Q: The target is a putative bacterial pterin-4-alpha-carbinolamine dehydratase: MEVYQKNEILEKLNSLEGWNYSGETITKTYEAASFHRGIGFVAQIGILADKADHHPDLTIQYNKITVSLATHSANGITEKDFSLAEQIEKAFAQ

The starting antibody Fv, numbered sequentially along each chain, is: VH: EVQLVESGGGLVQPGGSLRLSCAASGFTISDYAMSWVRQAPGKGPEWVANIQQKSGKKHYVDSVKGRFTISRDNAKNSLYLQMNSLRAEDTAVYYCARVHNSTYTIEYWGQGTLVTVSS VL: DIQMTQSPSSLSASVGDRVTVTCRASEFNENFLNWYQQKPGKAPKVLIYADDLLASGVPSRFSGSGSGTDFTLTISSLQPEDFATYYCQQEYDYKFTFGQGTKLEIK

Predicted starting complex, target first:
Amino acid sequence: MEVYQKNEILEKLNSLEGWNYSGETITKTYEAASFHRGIGFVAQIGILADKADHHPDLTIQYNKITVSLATHSANGITEKDFSLAEQIEKAFAQ
Amino acid sequence: EVQLVESGGGLVQPGGSLRLSCAASGFTISDYAMSWVRQAPGKGPEWVANIQQKSGKKHYVDSVKGRFTISRDNAKNSLYLQMNSLRAEDTAVYYCARVHNSTYTIEYWGQGTLVTVSS
Amino acid sequence: DIQMTQSPSSLSASVGDRVTVTCRASEFNENFLNWYQQKPGKAPKVLIYADDLLASGVPSRFSGSGSGTDFTLTISSLQPEDFATYYCQQEYDYKFTFGQGTKLEIK
Repeated sequence: MEVYQKNEILEKLNSLEGWNYSGETITKTYEAASFHRGIGFVAQIGILADKADHHPDLTIQYNKITVSLATHSANGITEKDFSLAEQIEKAFAQ
Repeated sequence: EVQLVESGGGLVQPGGSLRLSCAASGFTISDYAMSWVRQAPGKGPEWVANIQQKSGKKHYVDSVKGRFTISRDNAKNSLYLQMNSLRAEDTAVYYCARVHNSTYTIEYWGQGTLVTVSS
Repeated sequence: DIQMTQSPSSLSASVGDRVTVTCRASEFNENFLNWYQQKPGKAPKVLIYADDLLASGVPSRFSGSGSGTDFTLTISSLQPEDFATYYCQQEYDYKFTFGQGTKLEIK
């Protein structure tokens, strides 16, 4: 599993609107149309995470869902993080 | 090879209108955030407008809000700037710019097109 | 809105000199700072992005550093082709702000 360098991470983020790199994680805050739609979105993320055996940090603030991803076992950002981020993007767009 | 070629600049009277075009090649315009940046004679660059790659959300510098509209045509792989109610202070070289979605680095600049608003 | 202040506004230096240019943001933020080089009659071109990463084709004598509100561009050994104007830039709340520029001239 390749751990990506800063320049590689930023190049990959160029194709993901609204995702940022903090030096530790890649992160996006989603704004759902309502609280219950945000909770539904979180449930979808949970299913995707379990299927991928890769789990983000999640923060829920009313209708705002913050998703943070890193591969802690690799001490960095890997393709697992980007793959899950893309699936989450698709789930929100529905 | 990434190229950005601006056109549509020229001389216009205050209060007039002008439409700038930017033909992009070497990449698909809808994959990147795109901007217009202008540079008045003897001055540094000033960002004018941005359009996001997927959402299409648009942002403008306060001095052009309500007067300028950024847009794109994905089928023509082109970016546009509609400029209305032009003022002398809008006189500048206008650059088309490809922007990194996360760092907001202007990765590529066009050659620029000159807009002169003469009173 | 964020304002970017560069220092110095102009600088005279000799080939081989070590040169530093600073950029200060008016407010703290977490966003990346970018540096551009512009020669007369040409569009600017990216030099350093995301605080400290070299753009493709940029010589290793250029480096960026800093964080928070204070950022530095360094040229370790000045070359004849480095005489140009340098701009810093940052995005805040989807709005881009450039510094006023630092003109680097031959001594």

A: All structures and binding effects here are computed predictions, not laboratory measurements.

Q: What does the first step, VH S55H, do? In CDR-H2, Ser55 hydrogen-bonds to target Glu17 through backbone and side chain.

A: Predicted affinity falls. His55 only grazes Glu17, and VH Lys54 loses its backbone bond to that residue. The ring probably fits poorly where a small hydroxyl sat.

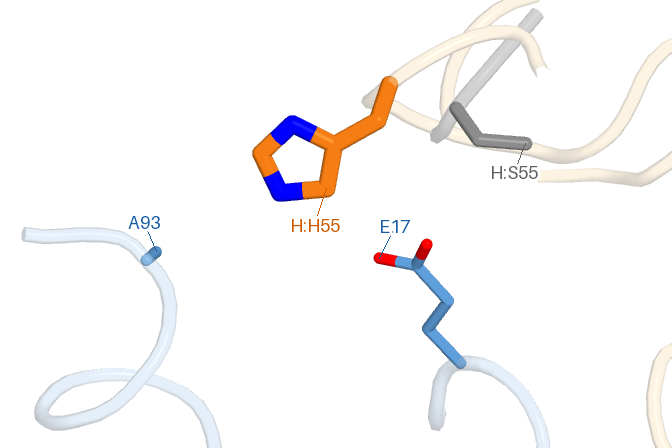
VH S55H with target Glu17 and Ala93, showing the old side chain in gray, the new in orange and target residues in blue. These views use one predicted model apiece and draw its polar contacts as dashes; only those that persist from model to model count as bonds in the text.

Q: And VH N101F + VL F32I? Asn101, in CDR-H3, hydrogen-bonds to target Asn14 and the Leu16 backbone; Phe32, in CDR-L1, rests against target Leu10.

A: The pair is predicted to impair binding severely. No reliable pose emerges, so contacts cannot explain the loss.

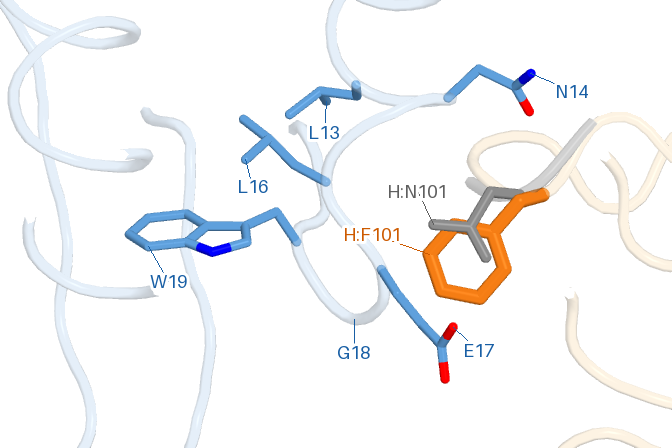
VH N101F with target Leu13, Asn14 and Leu16 through Trp19.

Q: VL Leu53, in CDR-L2, lies against target Lys6 and Asn7. What about L53N?

A: Predicted affinity drops. Asn53 keeps only the Lys6 contact, suggesting that leucine's nonpolar surface covers this part of the helix better.

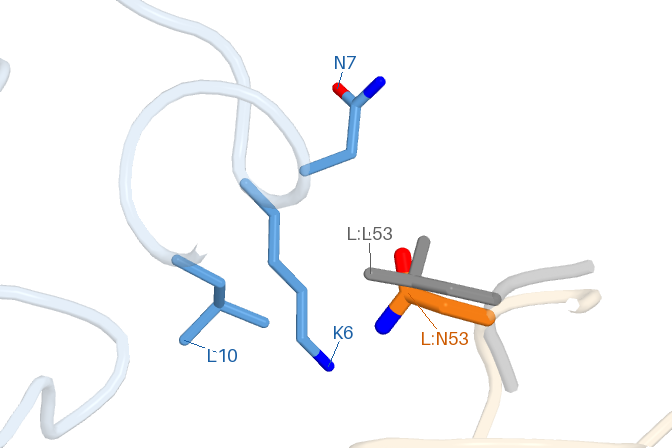
VL L53N with target Lys6, Asn7 and Leu10.

Q: Next is VL Y49V + D52T. Framework Tyr49 brushes target Asn7 and Leu10, while Asp52 forms a salt bridge with target Lys6.

A: Predicted affinity falls sharply. Val49 makes no lasting contact, Thr52 hardly reaches Lys6, and VH Ser102 loses its bond to the target's Trp19 backbone. Losing the charge pair is a plausible cause, though neither replacement is isolated.

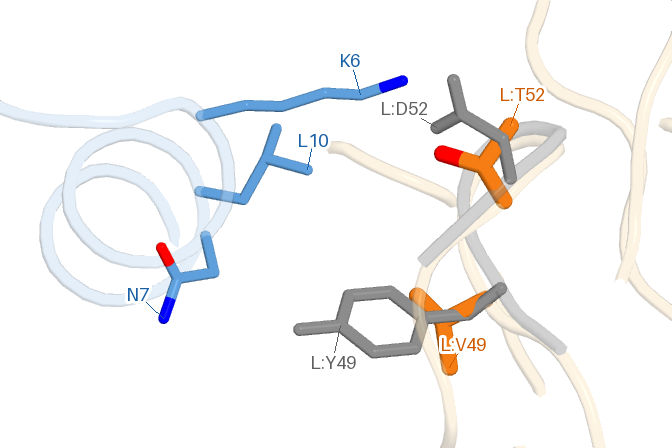
VL Y49V + D52T with target Lys6, Asn7 and Leu10.

Q: How does VH Y32F fare? This CDR-H1 tyrosine leans on target Asn14.

A: Predicted affinity is essentially unchanged, and the incumbent, the best design so far, stays. Phe32 keeps the contact, so the hydroxyl seems dispensable.

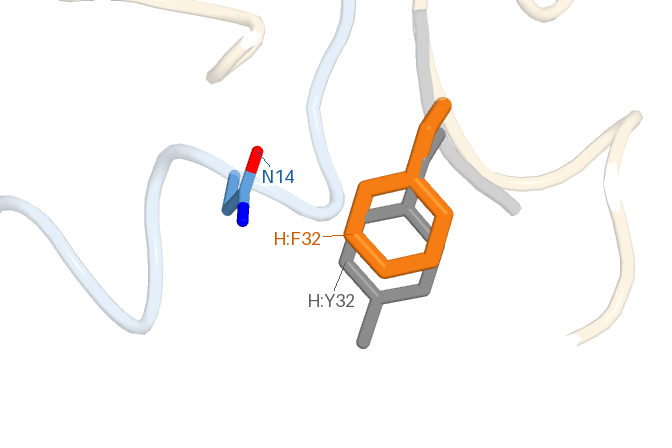
VH Y32F with target Asn14.

Q: What about VH Q52M + S102A? Gln52 skims target Glu17; Ser102 touches target Leu13 and hydrogen-bonds to the Trp19 backbone.

A: This is predicted to improve binding and becomes the incumbent. Met52 settles against Glu17, Ala102 keeps Leu13 without the Trp19 bond, and VH Gln53 gains a bond to the target's Leu16 backbone. Better nonpolar packing may outweigh the lost bond, but the credit cannot be divided.

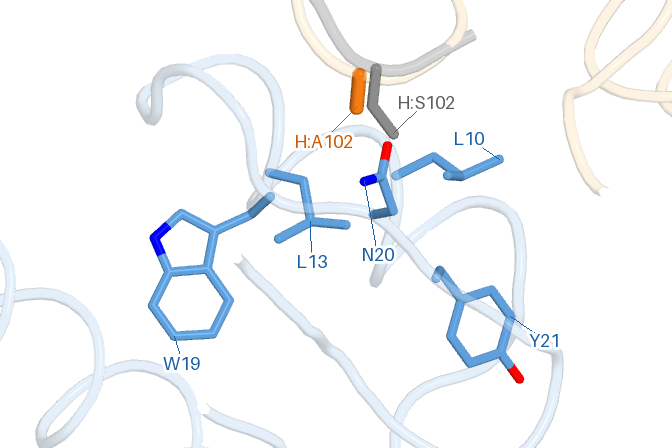
VH S102A with target Leu10, Leu13, Trp19, Asn20 and Tyr21.

Q: Then comes VH S55G + VL D52W, replacing the serine bonded to target Glu17 and the aspartate paired with target Lys6.

A: Predicted affinity falls steeply. Gly55 loses touch with the target, and Trp52 lies against Lys6 without complementing its charge. Giving up polar anchors at both ends of the site probably explains it.

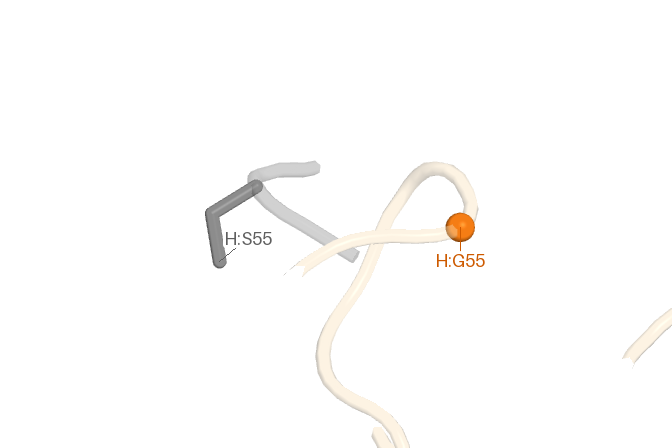
VH S55G, with the old binder laid onto the new pose and no target residue near enough to draw.

Q: And VL F32R + A50V? Phe32 contacts target Leu10, and Ala50's backbone hydrogen-bonds to target Lys6.

A: They are predicted to impair binding greatly. The pose shifts: Arg32 bonds to the target's Ser22 backbone, Val50 has no stable contact, and VH Gln53, His100 and Asn101 each lose an interaction. Either the new charge or the added bulk could be displacing the helix.

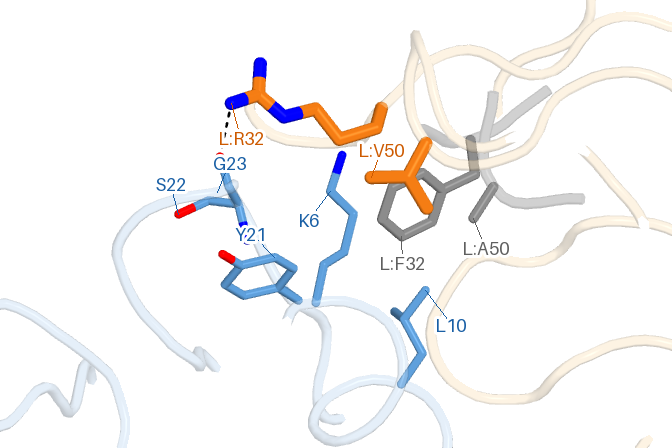
VL F32R + A50V with target Lys6, Leu10, Tyr21, Ser22 and Gly23.

Q: VH His100, in CDR-H3, touches target Leu10 and Asn14 and bonds to the Leu10 backbone. What does H100Y do?

A: Predicted affinity declines. Tyr100 keeps those contacts and adds a bond to the target's Glu11 backbone, while VH Gln53 loses its bond to target Leu16. The contacts do not clearly explain the result; the larger ring may disturb the fit.

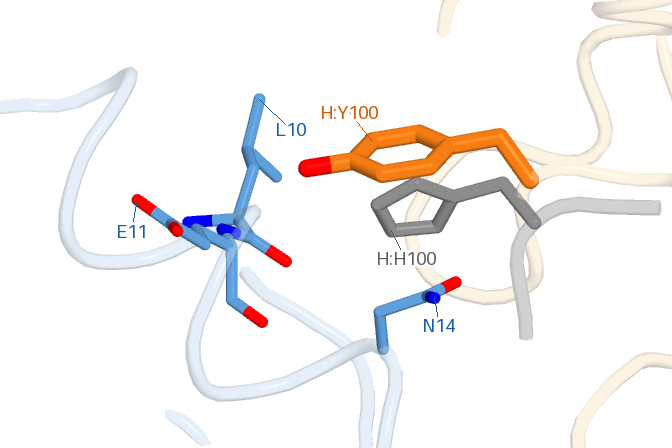
VH H100Y with target Leu10, Glu11 and Asn14.

Q: What of VH M52Y + N101Y? Met52 rests on target Glu17, and Asn101 now hydrogen-bonds to target Asn14's backbone and side chain.

A: Together they are predicted to impair binding. Tyr52 scarcely meets Glu17. Tyr101 keeps its backbone bond to Asn14 but reaches toward target Glu17 and Gly18, and VH Gln53 switches from Leu16 to Asn14. One or both rings may be too bulky here.

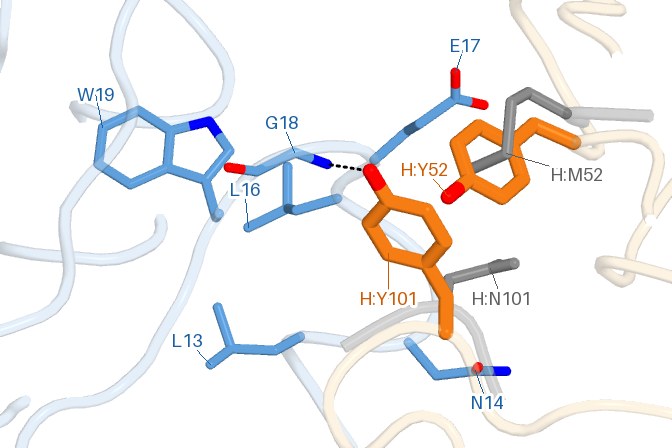
VH M52Y + N101Y with target Leu13, Asn14 and Leu16 through Trp19.

Q: And VH E107K + VL Y49N? Glu107 lightly touches target Asn14, as Tyr49 does target Asn7 and Leu10.

A: Predicted affinity goes down. Neither new residue holds a contact, although VH Lys54 gains a salt bridge with target Glu89. The old residues might support the neighboring loops, but such faint contacts leave the cause unclear.

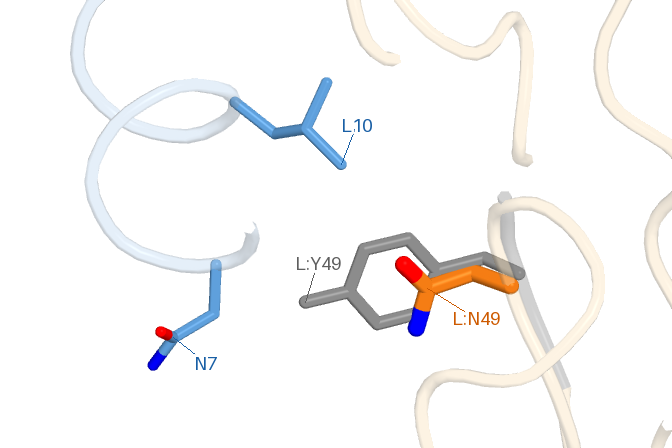
VL Y49N with target Asn7 and Leu10.

Q: What happens with VH N101Y + VL F32I, replacing partners of target Asn14 and Leu10, respectively?

A: Predicted affinity falls a long way. Tyr101 sits as before, while Ile32 only skims Leu10. The loss exceeds that of the earlier N101Y pair, hinting that Phe32's broad ring matters.

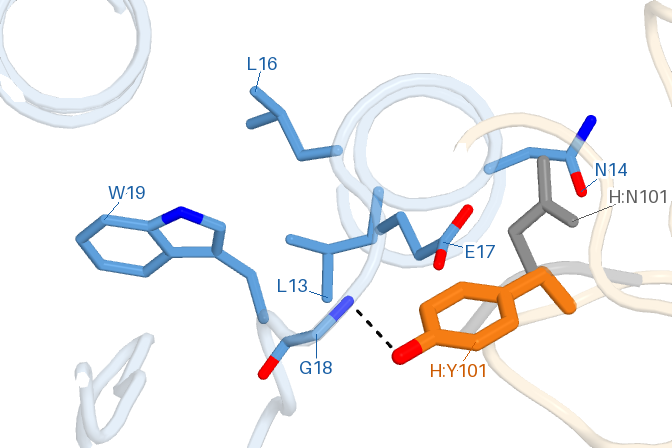
VH N101Y with target Leu13, Asn14 and Leu16 through Trp19.

Q: How about VH H100N, at the histidine that spans target Leu10 and Asn14?

A: It is predicted to impair binding. Asn100 leaves Leu10 and only brushes Asn14, and VH Lys54 no longer rests on target Glu17. A short polar side chain probably fills this space poorly.

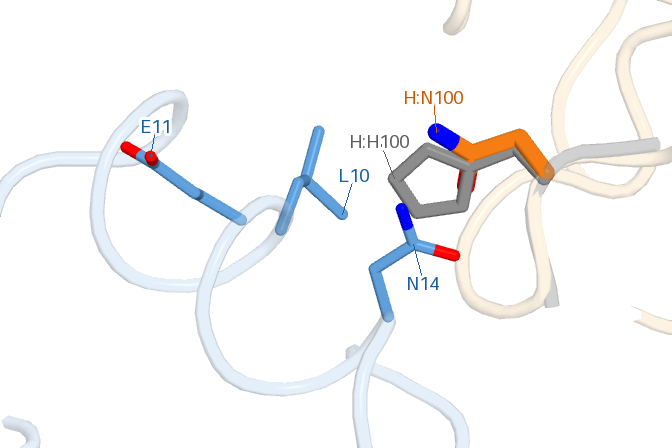
VH H100N with target Leu10, Glu11 and Asn14.

Q: And VH N101L + VL A50Y? Asn101 hydrogen-bonds to target Asn14, and Ala50's backbone to target Lys6.

A: Predicted affinity plunges. With no trustworthy pose, the cause is uncertain, though crowding at VL position 50 would also fit the step containing A50V.

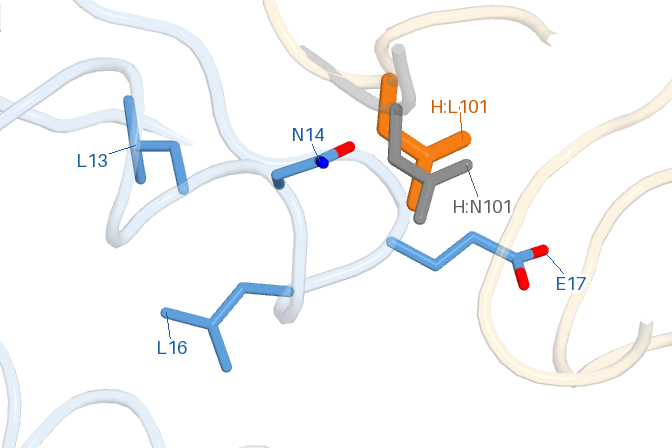
VH N101L with target Leu13, Asn14, Leu16 and Glu17.

Q: What does VH Q53M + H100L do? Gln53 bonds to the target's Leu16 backbone and touches Glu17; His100 engages target Leu10 and Asn14.

A: Predicted affinity rises, making this the incumbent. Met53 lies against target Ser15 and Leu100 against Asn14. VH Ala102 adds contacts with Leu10 and Asn14, including a backbone bond to the latter. The pair may seat CDR-H3 more snugly, though neither replacement is tested alone.

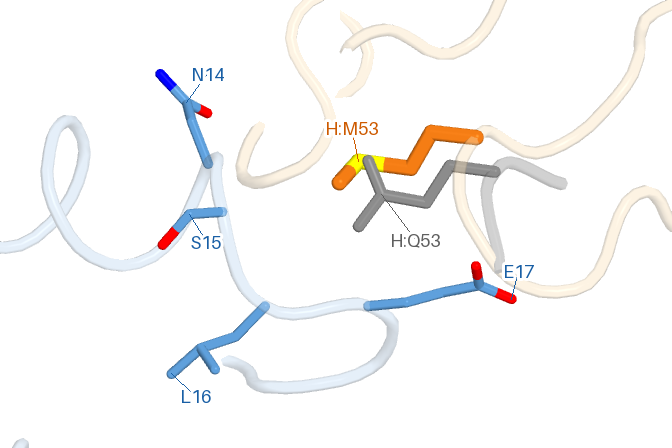
VH Q53M with target Asn14, Ser15, Leu16 and Glu17.

Q: And VH N101I? In this incumbent, Asn101 touches target Asn14 and bonds to the Leu16 backbone.

A: The replacement is predicted to improve binding and is kept. Ile101 gives up the Leu16 bond but nestles against target Asn14 and Glu17, bonding to Asn14 through its own backbone. VL Phe32 also reaches target Lys6. A compact, branched side chain seems to suit the reshaped loop.

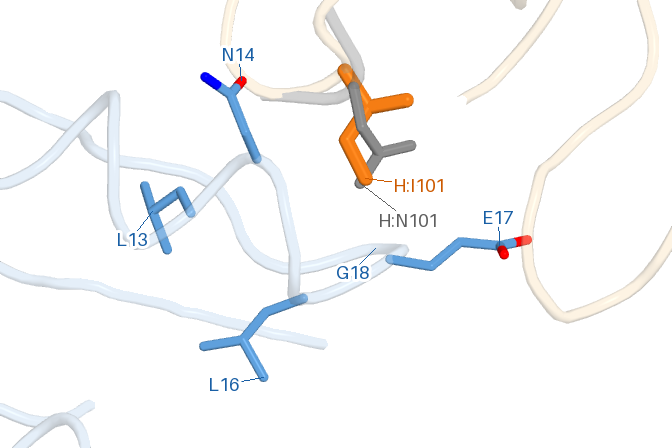
VH N101I with target Leu13, Asn14, Leu16, Glu17 and Gly18.

Q: Which design is best overall?

A: The one carrying VH Q52M + Q53M + H100L + N101I + S102A, with VL unchanged. Its interface is confidently modelled, and its predicted affinity is far above the start's.

Its sequence is: VH: EVQLVESGGGLVQPGGSLRLSCAASGFTISDYAMSWVRQAPGKGPEWVANIMMKSGKKHYVDSVKGRFTISRDNAKNSLYLQMNSLRAEDTAVYYCARVLIATYTIEYWGQGTLVTVSS VL: DIQMTQSPSSLSASVGDRVTVTCRASEFNENFLNWYQQKPGKAPKVLIYADDLLASGVPSRFSGSGSGTDFTLTISSLQPEDFATYYCQQEYDYKFTFGQGTKLEIK

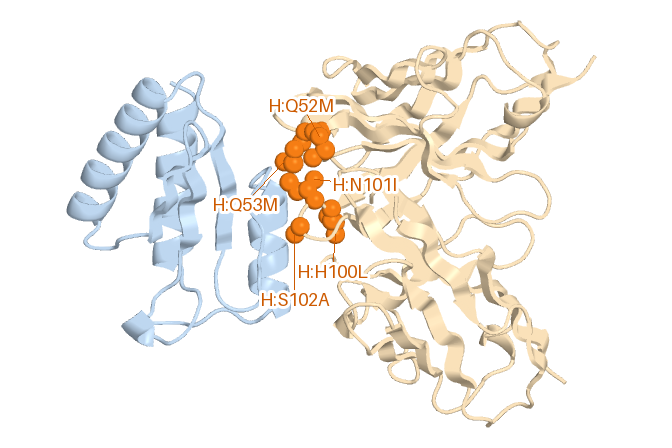
The final complex, target pale blue and binder pale orange, with side chains that differ from the start as orange spheres.

Q: What does this target want from a binder?

A: The predictions favor a nonpolar center between polar anchors. VH Leu100, Ile101, Ala102 and Thr103 cover the target helix at Leu10, Leu13 and Asn14, with backbone hydrogen bonds holding Asn14. Flexible VH Met52 and Met53 meet target Glu17 and Ser15.

At one end, target Glu17 favors VH Ser55's small hydroxyl and the backbone of VH Lys54. At the other, target Lys6 favors acidic VL Asp52 and the backbone of small VL Ala50, with aromatic VL Phe32 and aliphatic VL Leu53 alongside.

The predictions discourage removing those anchors or VL Tyr49, enlarging VL Ala50, placing tyrosine or asparagine at VH 100, and adding rings at VH 52, 55 or 101. Several of these cautions rest only on paired replacements.